# Acylphosphatase (Bacillaceae): antibody Fv substitutions

The target is an acylphosphatase from Bacillaceae; the sequence shown may be one domain of it.

Target sequence: METKRLLVFGNTQGVGFRKYTRKVAYLYNIAGWVQNKPDGSVEIVAQGSSEMMELFIEKVKKGPKKAIVSKVNVLSVNCNKNYKAFKILRK

Starting design, an antibody Fv with heavy chain (HC) and light chain (LC): VH: EVQLQQSGPELVKPGASVKVSCKASGYSFSNSKIYWVKQNHGESLEWIAYIGVRFDTEFYNQKFQGKATVTLDKSSSTAFMHLNSLTSEDSAVYYCARLPGRKDFWGQGTLVTVSA VL: QAVVTQESALTTSPGETVTLTCRSSTGAIEAATTVNWVQEKPDHLFSGLIGVANRRTPGVPARFSGSLTGDKAVLTITGAQTEDEAIYFCALITYNNAVFGGGTKLTVL

Predicted starting complex, target first:
């Protein structure tokens, strides 16, 4: 079980990125959340096994059809929280 | 080594129910999904349902809603599929599988025969 | 809803390159969908071949490769061998659904 924070840059807001991320998270048994940031990026906190995290990140780098993902920063985080679902956070 | 061991063959009468088990070993059960698949007469494959162990989430093929129920026992690392109100159309080989992943793993199959 | 179509049968010879296809009836395969390739050998022996991101499963021979373009997923066997005679299924898997193709019976003569 590991927790990672992803920062996704590019043309990533208004293109269905958060819904895409939730679908991929459920596909790979990833818990956490996704939100749009004021600077135009997308922030993800993802929690899952190392195998599933690797697969999840690959799909995040691809993105939905309408998105252009230019960069994904991946940070490992210490997290005591055990997420139970994958949520889209509102602003 | 990952293994999915299914329960043995079932011979039952129309209207009965069966519960097929799928015991996982050799990996962390808590971070996996177990899919159930029907093989019709050794040919086509149909997805029945899956259950996600971590979230206790289940999704069903609408064709099998009301027919199949999937459950877990986390303490024994075992997934179950219950089929109710059996008819001859339910006679098939049923598989459990860990999907998707770096390597997909399949159980050996459970033959269910519904005979009067 | 979606129908996944595969060739029903293909014949090849040892050493030849053969291509198996998998098409979705709904058009382009979206990025949130994973395409998995599975081999069935006699006595219902199912083995995964190609998983997420068209990666070979560990232990699968290098002659197997996968690709995805638009509505088509492709399994390529470069230099087929007699032991590759089997039925090959593709599966399109999303967060709430899975659809198998009808399977391709590959004969190696």
């Amino acid at each position: 079980m590991e927790t990672k924070r992803l920062l996704v840059f590019g043309n990533t807001q208004g293109v269905g990125f958060r819904k895409y991320t939730r679908k991929v998270a459920y596909l790979y048994n990833i818990a956490g959340w996704v939100q749009n940031k004021p600077d135009g990026s997308v922030e993800i906190v993802a929690q899952g096994s190392s195998e599933m995290m690797e697969l999840f990140i690959e799909k995040v780098k691809k993105g939905p059809k309408k998105a252009i993902v230019s960069k994904v920063n991946v940070l490992s985080v210490n997290c005591n929280k055990n997420y139970k679902a994958f949520k889209i956070l509102r602003k | 080594e990952v293994q999915l061991q299914q329960s043995g063959p079932e011979l039952v009468k129309p209207g009965a129910s069966v519960k097929v088990s799928c015991k996982a070993s050799g990996y962390s059960f808590s971070n996996s999904k177990i899919y159930w698949v029907k093989q019709n007469h050794g040919e086509s494959l149909e997805w029945i349902a899956y259950i996600g162990v971590r979230f206790d989430t289940e999704f069903y093929n609408q064709k099998f809603q009301g027919k199949a129920t999937v459950t877990l026992d986390k303490s024994s690392s075992t997934a179950f599929m219950h089929l109710n109100s059996l008819t001859s159309e339910d006679s098939a080989v049923y598989y459990c599988a860990r999907l998707p992943g770096r390597k997909d793993f399949w159980g050996q199959g459970t033959l269910v025969t519904v005979s009067a | 809803q979606a129908v996944v179509t595969q060739e029903s049968a293909l014949t090849t010879s040892p050493g030849e390159t053969v291509t198996l296809t998998c098409r979705s009836s709904t058009g382009a395969i979206e990025a949130a969908t994973t395409v998995n390739w599975v081999q069935e050998k006699p006595d219902h022996l199912f083995s995964g071949l190609i998983g997420v991101a068209n990666r070979r499963t560990p232990g699968v021979p290098a002659r197997f490769s996968g690709s995805l373009t638009g509505d088509k997923a492709v399994l390529t066997i470069t230099g087929a061998q007699t032991e590759d005679e089997a039925i090959y299924f593709c599966a399109l898997i999303t967060y709430n659904n899975a659809v198998f193709g009808g399977g391709t019976k590959l004969t190696v003569l």

Every structure and every outcome on this page is computed; nobody has yet tested any of it at the bench. Residues are numbered sequentially along each chain as shown, not by an antibody numbering scheme.

## HC R54H and LC Y95T

The starting design is the first working design. HC R54, in CDR-H2, lies against target M1 and N29 and hydrogen-bonds to target Q47, through both that residue's backbone and its side chain. LC Y95, in CDR-L3, rests on target K23 and Y26. This mutant replaces the arginine with histidine and the tyrosine with threonine.

The mutant ranks worse in the predictions, so neither substitution is kept. HC H54 makes only slight contact with target M1, N29 and Y83, and both links to Q47 are gone. LC T95 still touches Y26 and hydrogen-bonds to the backbone of K23. The shorter histidine probably cannot replace what the arginine does, though the pair of changes cannot be separated.

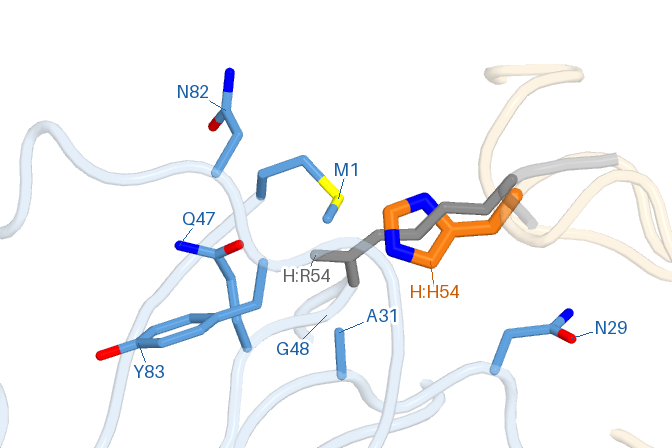
HC R54H, with the old side chain in gray, the new one in orange and target residues, including M1, N29 and Q47, in blue. These views use one predicted model apiece and draw its polar contacts as dashes; only those that persist from model to model count as bonds in the text.

## HC P100K

HC P100 sits in CDR-H3, where its compact, nonpolar ring rests on target L27. Here lysine takes its place, bringing a long, positively charged side chain.

Predicted affinity is lower, and proline stays. K100 leaves L27 and lies along target M52 instead. Around it the modelled contacts shuffle: HC R102 gains a salt bridge with target E51 while HC R98 loses its own, HC R54 trades its side-chain link to Q47 for one to the backbone of N29, and the backbone of LC T33 lets go of target K59. A likely reason is that a charged lysine suits a greasy leucine less well than proline does.

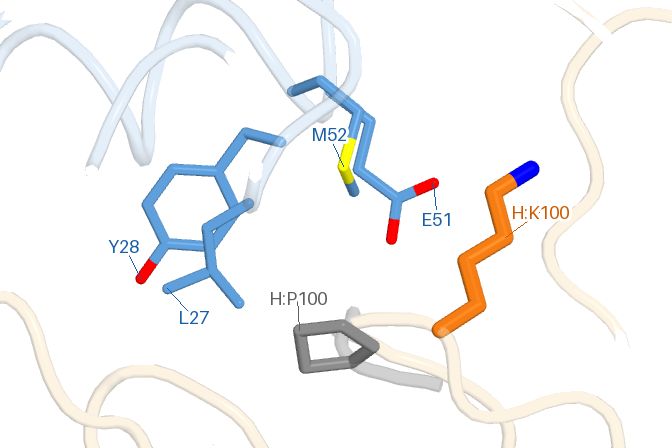
HC P100K, shown with target residues L27, Y28, E51 and M52.

## HC K103R

HC K103 is near the end of CDR-H3, at the rim of the interface, with only a glancing contact to target E51. The substitution to arginine keeps the positive charge and changes the shape of the group that carries it.

Computed binding is about the same, and the working design keeps lysine. R103 grazes E51 just as lightly. With the charge conserved and so little contact to begin with, there is probably not much here to gain or lose.

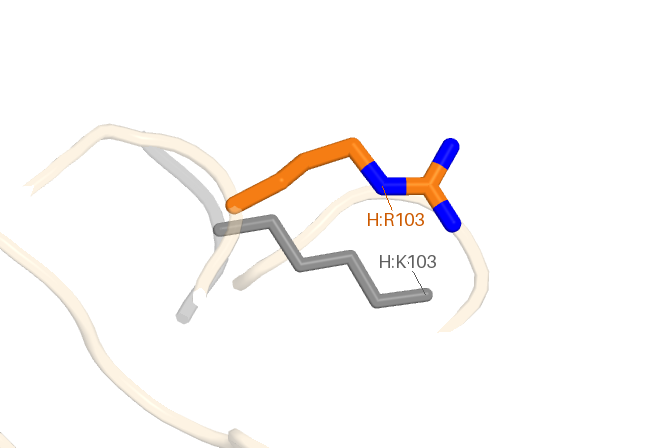
HC K103R at the edge of the interface, with no target residue close enough to be drawn.

## LC T94S

LC T94, in CDR-L3, comes near target L27 without settling on it. Serine keeps the hydroxyl group and drops one methyl.

The mutant is predicted to bind about as well as the working design, which goes on unaltered. S94 has the same faint contact with L27. The likely explanation is simple: a small polar residue replaces another small polar residue where neither does much.

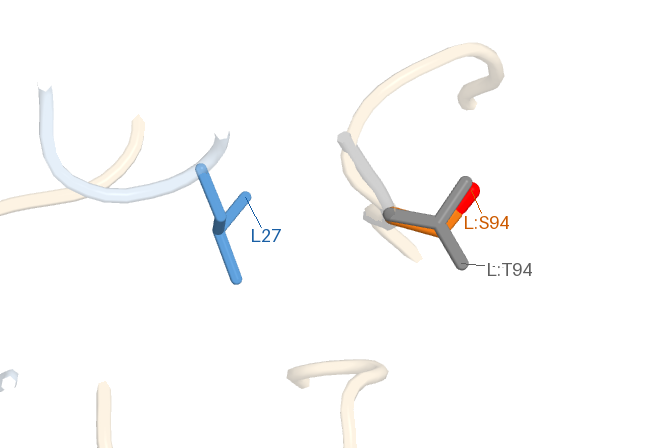
LC T94S beside target residue L27.

## HC R98V and LC Y95R

HC R98, in CDR-H3, forms a salt bridge with target E51. LC Y95 lies over target K23 and Y26. The mutant puts valine at the first position and arginine at the second, so one positive charge leaves the heavy chain and another appears on the light chain.

It ranks far worse in the predictions, and both substitutions are dropped. The model does not place either new side chain reliably, so there are no new contacts to interpret. Charge offers a tentative reason: valine cannot pair with E51, and arginine brings a like charge towards K23. Which change matters more is unknown.

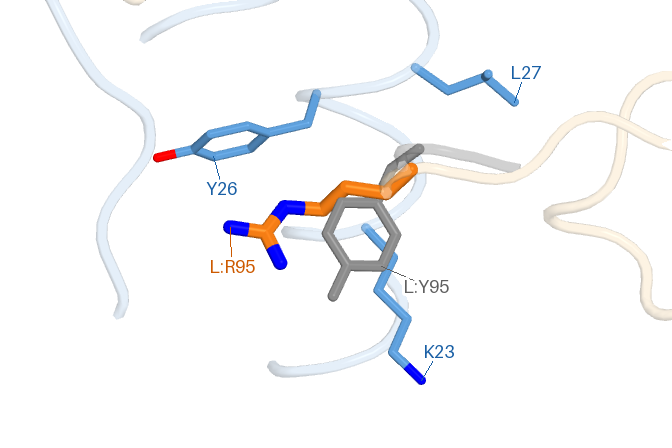
LC Y95R, shown with target residues K23, Y26 and L27.

## HC G52N, HC G101N and LC N96T

HC G52, in CDR-H2, has no lasting contact with the target. HC G101, in CDR-H3, just reaches target E51, M52 and L55. LC N96, in CDR-L3, touches nothing steadily. Asparagine replaces both glycines, and threonine replaces the light-chain asparagine.

This mutant is predicted to strengthen binding, and all three substitutions are carried forward. HC N52 now hydrogen-bonds to target N29, and HC R54 hydrogen-bonds to that residue's backbone. HC N101 only brushes M52, and LC T96 remains without a steady partner. On the light chain, A32 meets K23 and V52 meets target M52. There are losses too: HC K33 no longer rests on L27, and HC R98 and the backbone of HC R102 each give up a link to E51. The new polar contact at N29 may help, but the three changes are not tested apart.

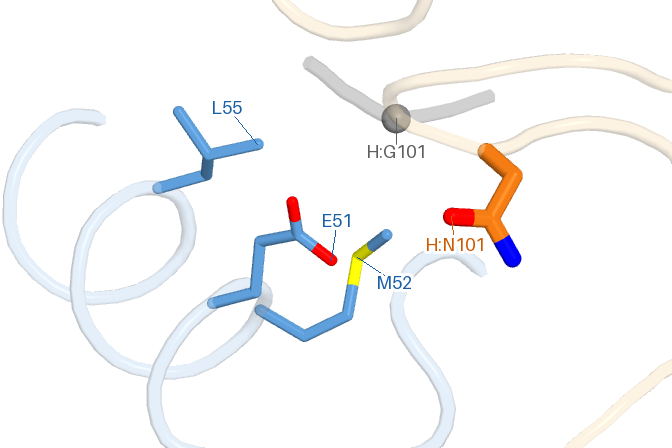
HC G101N, shown with target residues E51, M52 and L55.

## HC F55L, LC A31H, LC T34D and LC T94D

HC F55, in CDR-H2, covers target Y26, A31, K84 and A85. In CDR-L1, LC A31 sits on target Y20 and its backbone hydrogen-bonds to K59, while LC T34 leans on L27. LC T94, in CDR-L3, is barely within reach of L27. The mutant places leucine, histidine, aspartate and aspartate at these four positions.

Predicted affinity is higher, and the whole set joins the working design. HC L55 rests on Y26, N29 and A31. LC H31 keeps the contact with Y20 and the backbone bond to K59, reaches K62 and K65, and hydrogen-bonds to the backbone of G63. LC D34 hydrogen-bonds to Y28 and forms a salt bridge with K59; D94 has little contact. LC V52 loses target M52. An acidic residue suits a lysine-bearing surface, so D34 is a plausible contributor, but no single substitution can be given the credit.

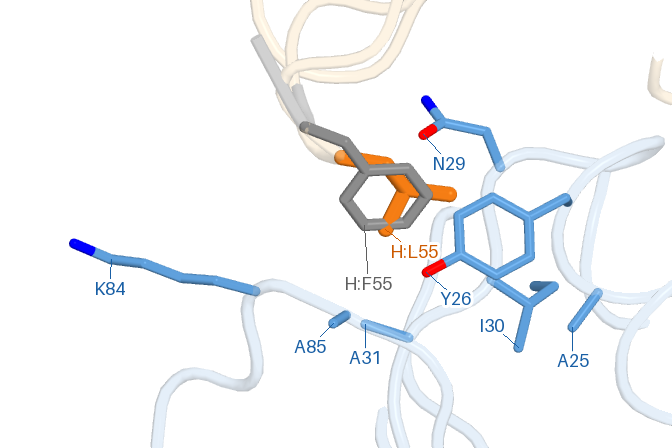
HC F55L, shown with target residues Y26, N29, A31, K84 and A85 among those drawn.

## HC L55M and LC Y95L

HC L55 now rests on target Y26, N29 and A31. LC Y95 lies across K23, Y26 and L27. Methionine replaces the leucine, a longer and more flexible nonpolar side chain, and leucine replaces the tyrosine, which removes an aromatic ring and its hydroxyl.

The mutant ranks far worse in the predictions, and both positions stay as they were. Yet the modelled contacts hardly suffer. HC M55 keeps its neighbours and adds I30, LC L95 still touches K23 and Y26, and LC D34 moves against L27. These contacts do not explain so large a drop, and the two substitutions cannot be told apart here.

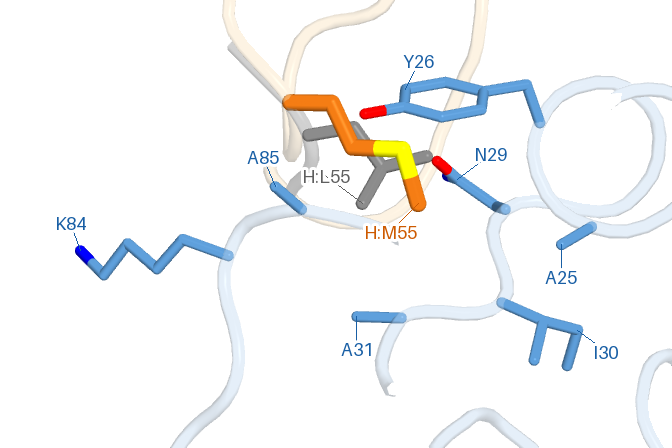
HC L55M, shown with target residues Y26, N29, I30, A31 and K84 among those drawn.

## HC P100G and LC H31S

HC P100 still sits on target L27. LC H31 contacts Y20, K62 and K65, with its backbone bonded to K59 and its side chain to the backbone of G63. This mutant trims both, to glycine and to serine.

Computed binding goes down, and the working design keeps proline and histidine. HC G100 has only slight contact with L27 and M52. LC S31 hydrogen-bonds to Y20, touches K62 and keeps the backbone bond to K59, but it loses K65 and G63. Elsewhere, LC D34 loses its salt bridge with K59 and HC R54 its bond to the side chain of Q47. Less side chain at both positions probably means less contact, though the share of each is unresolved.

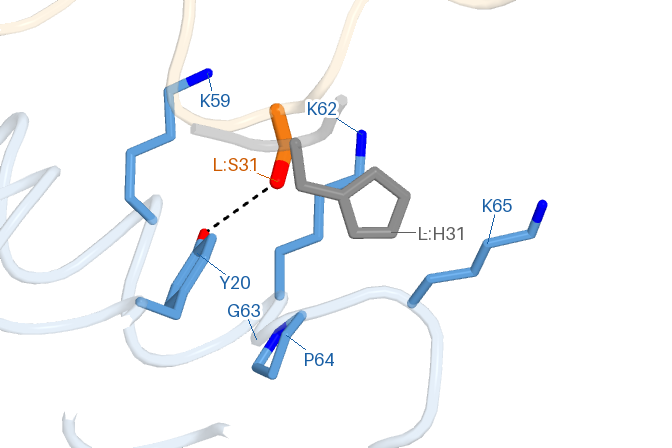
LC H31S, shown with target residues Y20, K59, K62, G63 and K65 among those drawn.

## HC N52L, HC R54M, HC N101K and LC V52F

HC N52 hydrogen-bonds to target N29. HC R54 touches M1 and bonds to both the backbone and the side chain of Q47. HC N101 hardly meets E51 and M52. LC V52, in CDR-L2, sits on Y28 and target L55. Leucine, methionine, lysine and phenylalanine take their places in turn.

The mutant is predicted to weaken binding, and none of the four is kept. HC L52 lies on Y26 and N29; HC M54 spreads over M1, N29, I30, A31 and G48; LC F52 extends to E58 and K59. HC K101 finds no steady contact, and the backbone of HC N31 loses its bond to N29. More nonpolar contact apparently does not make up for the polar links lost at N29 and Q47, although four changes at once leave the cause open.

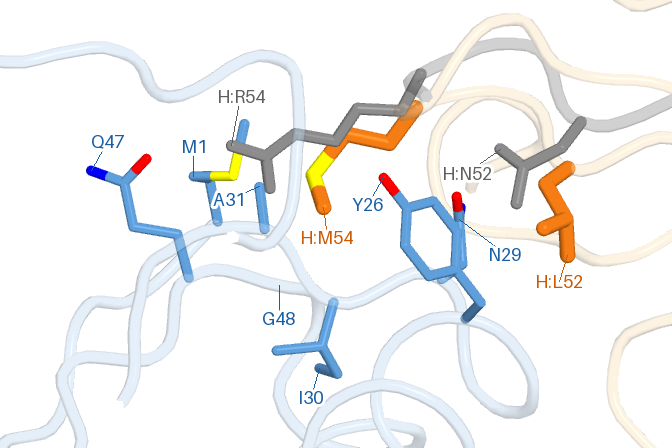
HC R54M and HC N52L, shown with target residues M1, Y26, N29 and Q47 among those drawn.

## LC Y95G

LC Y95 covers target K23, Y26 and L27 from CDR-L3. Glycine removes the side chain entirely, leaving only backbone at this point.

Predicted affinity is higher, and G95 enters the working design. Its own contacts with K23, Y26 and L27 shrink to almost nothing, but neighbours do more: LC D94 now forms a salt bridge with K23, and HC F59 rests on Y26. The loss of a bulky ring may give these side chains room. Since this is the only substitution made, the predicted gain belongs to it.

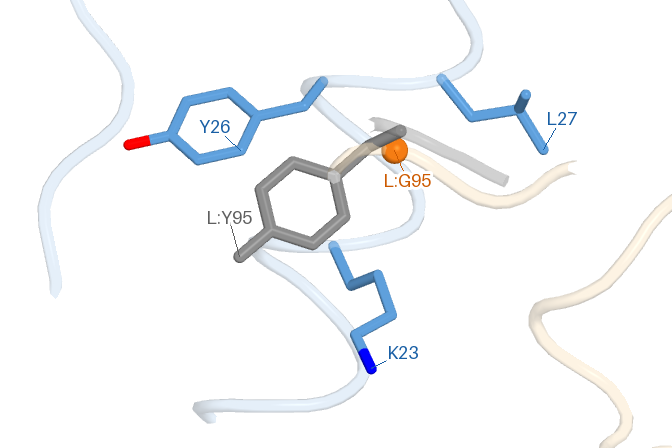
LC Y95G, shown with target residues K23, Y26 and L27.

## LC I93R

LC I93, in CDR-L3, lies close to target L27 but has only light contact with it. Arginine exchanges this nonpolar side chain for a longer, charged one.

The mutant ranks far worse in the predictions, and isoleucine stays. R93 actually touches L27 more firmly than I93 does, while HC R54 loses its bond to the backbone of Q47. More contact is evidently not enough; a likely reason is that a positive charge is poorly matched to a leucine.

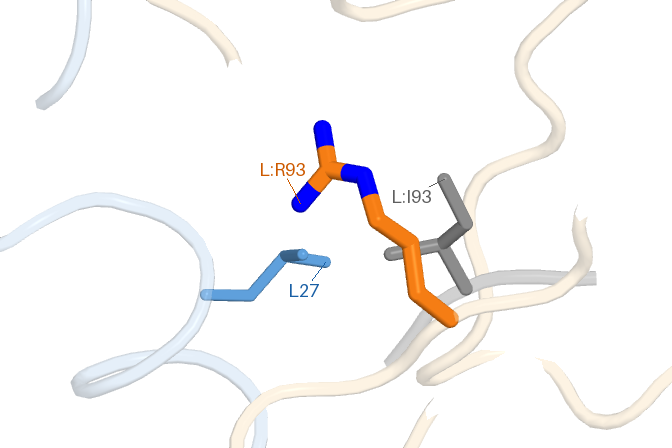
LC I93R beside target residue L27.

## HC L55M and HC F59M

HC L55 now contacts target N29 and A31, and HC F59, also in CDR-H2, rests on Y26. Both become methionine, so one nonpolar side chain is lengthened and the other loses its aromatic ring.

Computed binding is level with the working design, which keeps leucine and phenylalanine. HC M55 touches N29, I30, A31 and K84, a wider patch than before, whereas HC M59 has no steady contact. Gain at one position may offset loss at the other, but the pair does not show this directly.

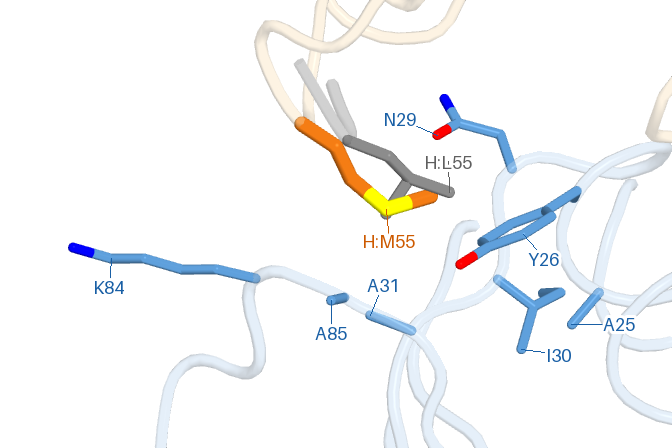
HC L55M, shown with target residues N29, I30, A31 and K84 among those drawn.

## HC N31D

HC N31, in CDR-H1, uses its backbone to hydrogen-bond to target N29. Aspartate is nearly the same size but carries a negative charge.

Predicted affinity is essentially unchanged, and asparagine is retained. The backbone bond to N29 survives. On the light chain, the backbone of A28 gains a bond to K65, and R55 gains a salt bridge with target E54. Because the modelled bond at position 31 comes from the backbone, the side chain's identity probably matters little.

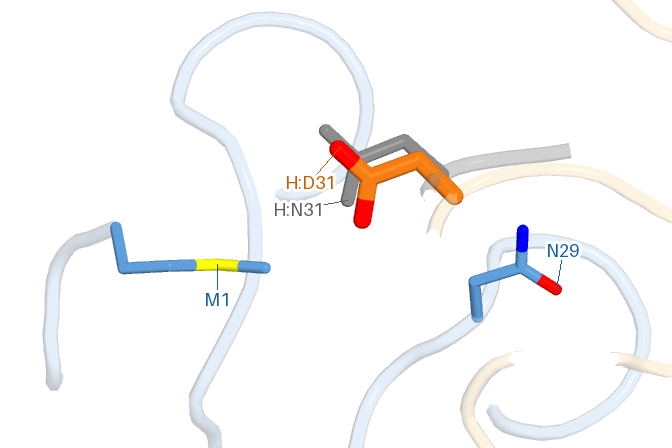
HC N31D, shown with target residues M1 and N29.

## HC S32Q, LC A32L and LC R55L

HC S32, in CDR-H1, has a marginal contact with target N29. LC A32, in CDR-L1, sits on Y20. LC R55, in CDR-L2, lies loosely near target L55 and E58. Glutamine replaces the serine, and leucine replaces both light-chain residues.

The mutant is predicted to bind far more weakly, and all three are rejected. HC Q32 and LC L55 have no steady contact; LC L32 still rests on Y20. LC T96 gains K23, but LC H31 loses K65 and LC D34 loses its salt bridge with K59. Removing the positive charge of R55 beside acidic E58 is one plausible cost, not one this mutant can isolate.

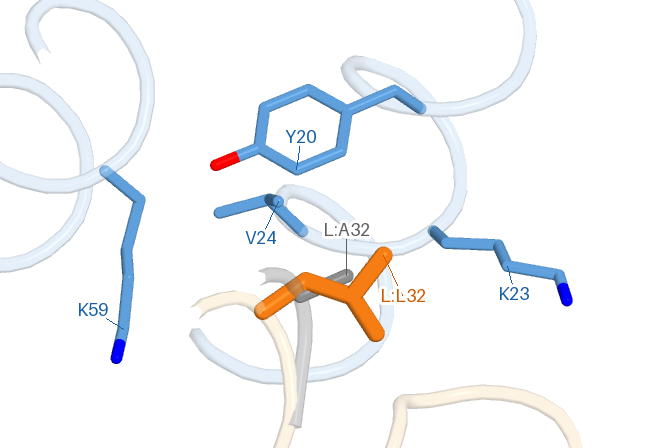
LC A32L, shown with target residues Y20, K23, V24 and K59.

## HC F59Y, HC N101T, LC A28G and LC D94P

HC F59 rests on target Y26. HC N101 now has no steady partner, and LC A28 only skims K65. LC D94 sits against K23 and forms a salt bridge with it. The replacements are tyrosine, threonine, glycine and proline respectively.

The mutant ranks far worse in the predictions, so the working design is unaltered. HC Y59 has a looser hold on Y26, while T101 and G28 behave much like their predecessors. LC P94 has no steady contact, and the salt bridge with K23 disappears. LC I93 moves onto L27, but HC L55 pulls away from N29 and A31. Proline has no charge to offer K23, so D94P is a reasonable suspect, though the other changes remain possible causes.

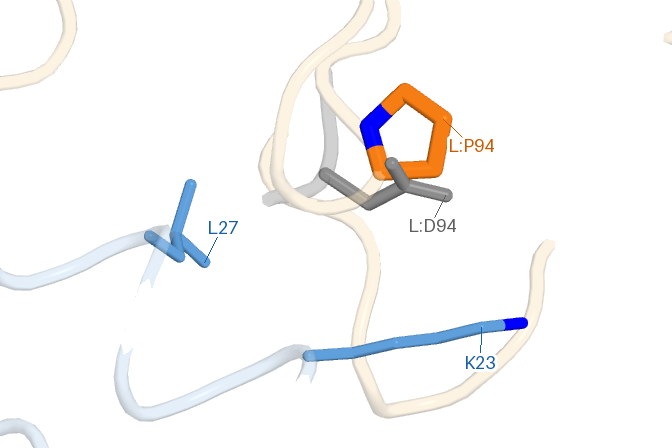
LC D94P, shown with target residues K23 and L27.

## HC K33W

HC K33, in CDR-H1, hydrogen-bonds to the backbone of target Y26 and lies against N29. Tryptophan replaces this slender charged side chain with a large aromatic one.

Predicted affinity is lower, and lysine stays. W33 has only weak contact with Y26 and L27 and does not recover the hydrogen bond. Nearby, the backbone of HC N31 loses its bond to N29, and HC L55 loses its contact there. The tryptophan is probably too bulky to fit where lysine does, and the lost polar contact fits the predicted decline.

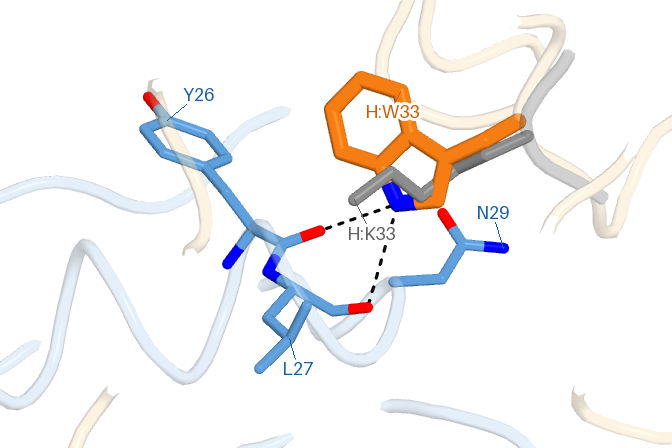
HC K33W, shown with target residues Y26, L27 and N29.

## HC N52S and HC F59Y

HC N52 hydrogen-bonds to target N29, and HC F59 rests on Y26. Serine replaces the asparagine with a smaller polar residue, and tyrosine adds a hydroxyl to the phenylalanine ring.

The mutant ranks better in the predictions, and both substitutions are adopted. S52 keeps the bond to N29 and Y59 keeps its place on Y26. HC L55 also reaches K84, and HC D56 forms a backbone-to-backbone hydrogen bond with K84. Less favourably, HC K74 comes close to K84 with a like charge. The added contacts around K84 may help, but the two substitutions are not separated.

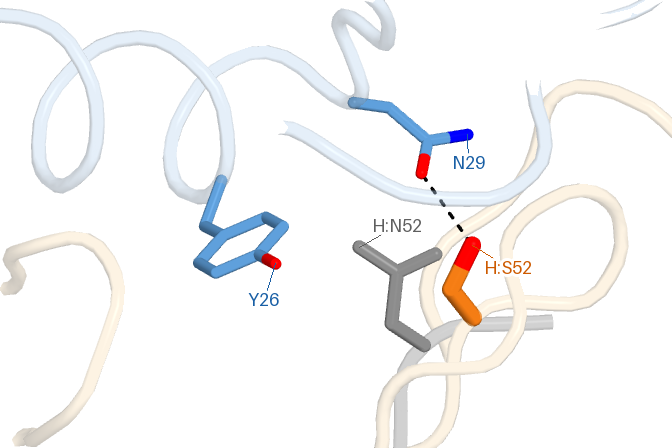
HC N52S, shown with target residues Y26 and N29.

## The design after HC N52S and HC F59Y

This last working design is the best of the series, with a computed affinity far higher than that of the starting design. Its predicted interface is confident.

Final design: VH: EVQLQQSGPELVKPGASVKVSCKASGYSFSNSKIYWVKQNHGESLEWIAYISVRLDTEYYNQKFQGKATVTLDKSSSTAFMHLNSLTSEDSAVYYCARLPNRKDFWGQGTLVTVSA VL: QAVVTQESALTTSPGETVTLTCRSSTGAIEHATDVNWVQEKPDHLFSGLIGVANRRTPGVPARFSGSLTGDKAVLTITGAQTEDEAIYFCALIDGTNAVFGGGTKLTVL

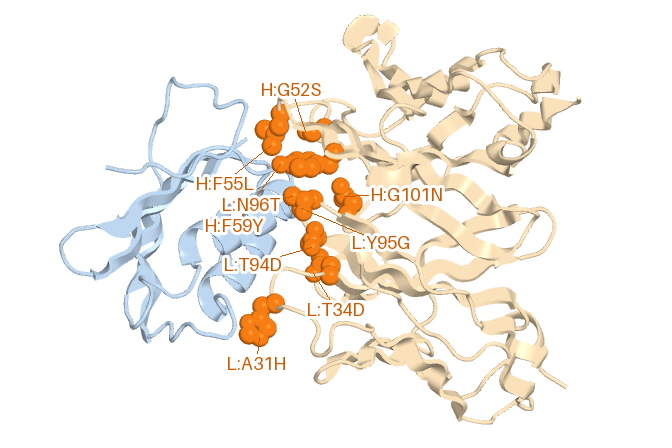
The whole final complex, with the target in pale blue, the binder in pale orange and the side chains that differ from the start as orange spheres.

## What this target wants from a binder

On the heavy chain, the predictions favor polar contacts around target N29 and Y26. Lysine at HC 33 does better than tryptophan in a direct comparison. Arginine at HC 54 looks worth keeping: histidine and methionine both appear in weaker mutants, though always with other changes. At HC 52, a small polar residue, asparagine or serine, can bond to N29, while leucine appears only in a weaker combination. HC 31 tolerates asparagine or aspartate.

Nonpolar contact has its place too. Proline at HC 100 suits target L27 better than lysine does, and glycine fares poorly in a paired test. Leucine at HC 55 is a sound choice; methionine there gives mixed results in combinations. An aromatic residue at HC 59 can cover Y26, but its value is not isolated.

On the light chain, the predictions favor matching charge. Aspartate at LC 34 and 94 faces target K59 and K23, and arginine at LC 55 faces E58. These pairings are sensible, but none is proven by a single change. Histidine at LC 31 adds contacts near G63 and K65. Glycine at LC 95 is the clearest light-chain lesson, because it improves the prediction alone.

What to avoid follows from the same pattern: arginine at LC 93, beside L27, and bulk at HC 33. Swapping polar anchors for greasy side chains also looks risky, even when it adds contact. HC 98 stays unsettled, since its valine mutant also carries a change at LC 95, and the final design does without the salt bridge from R98 to E51.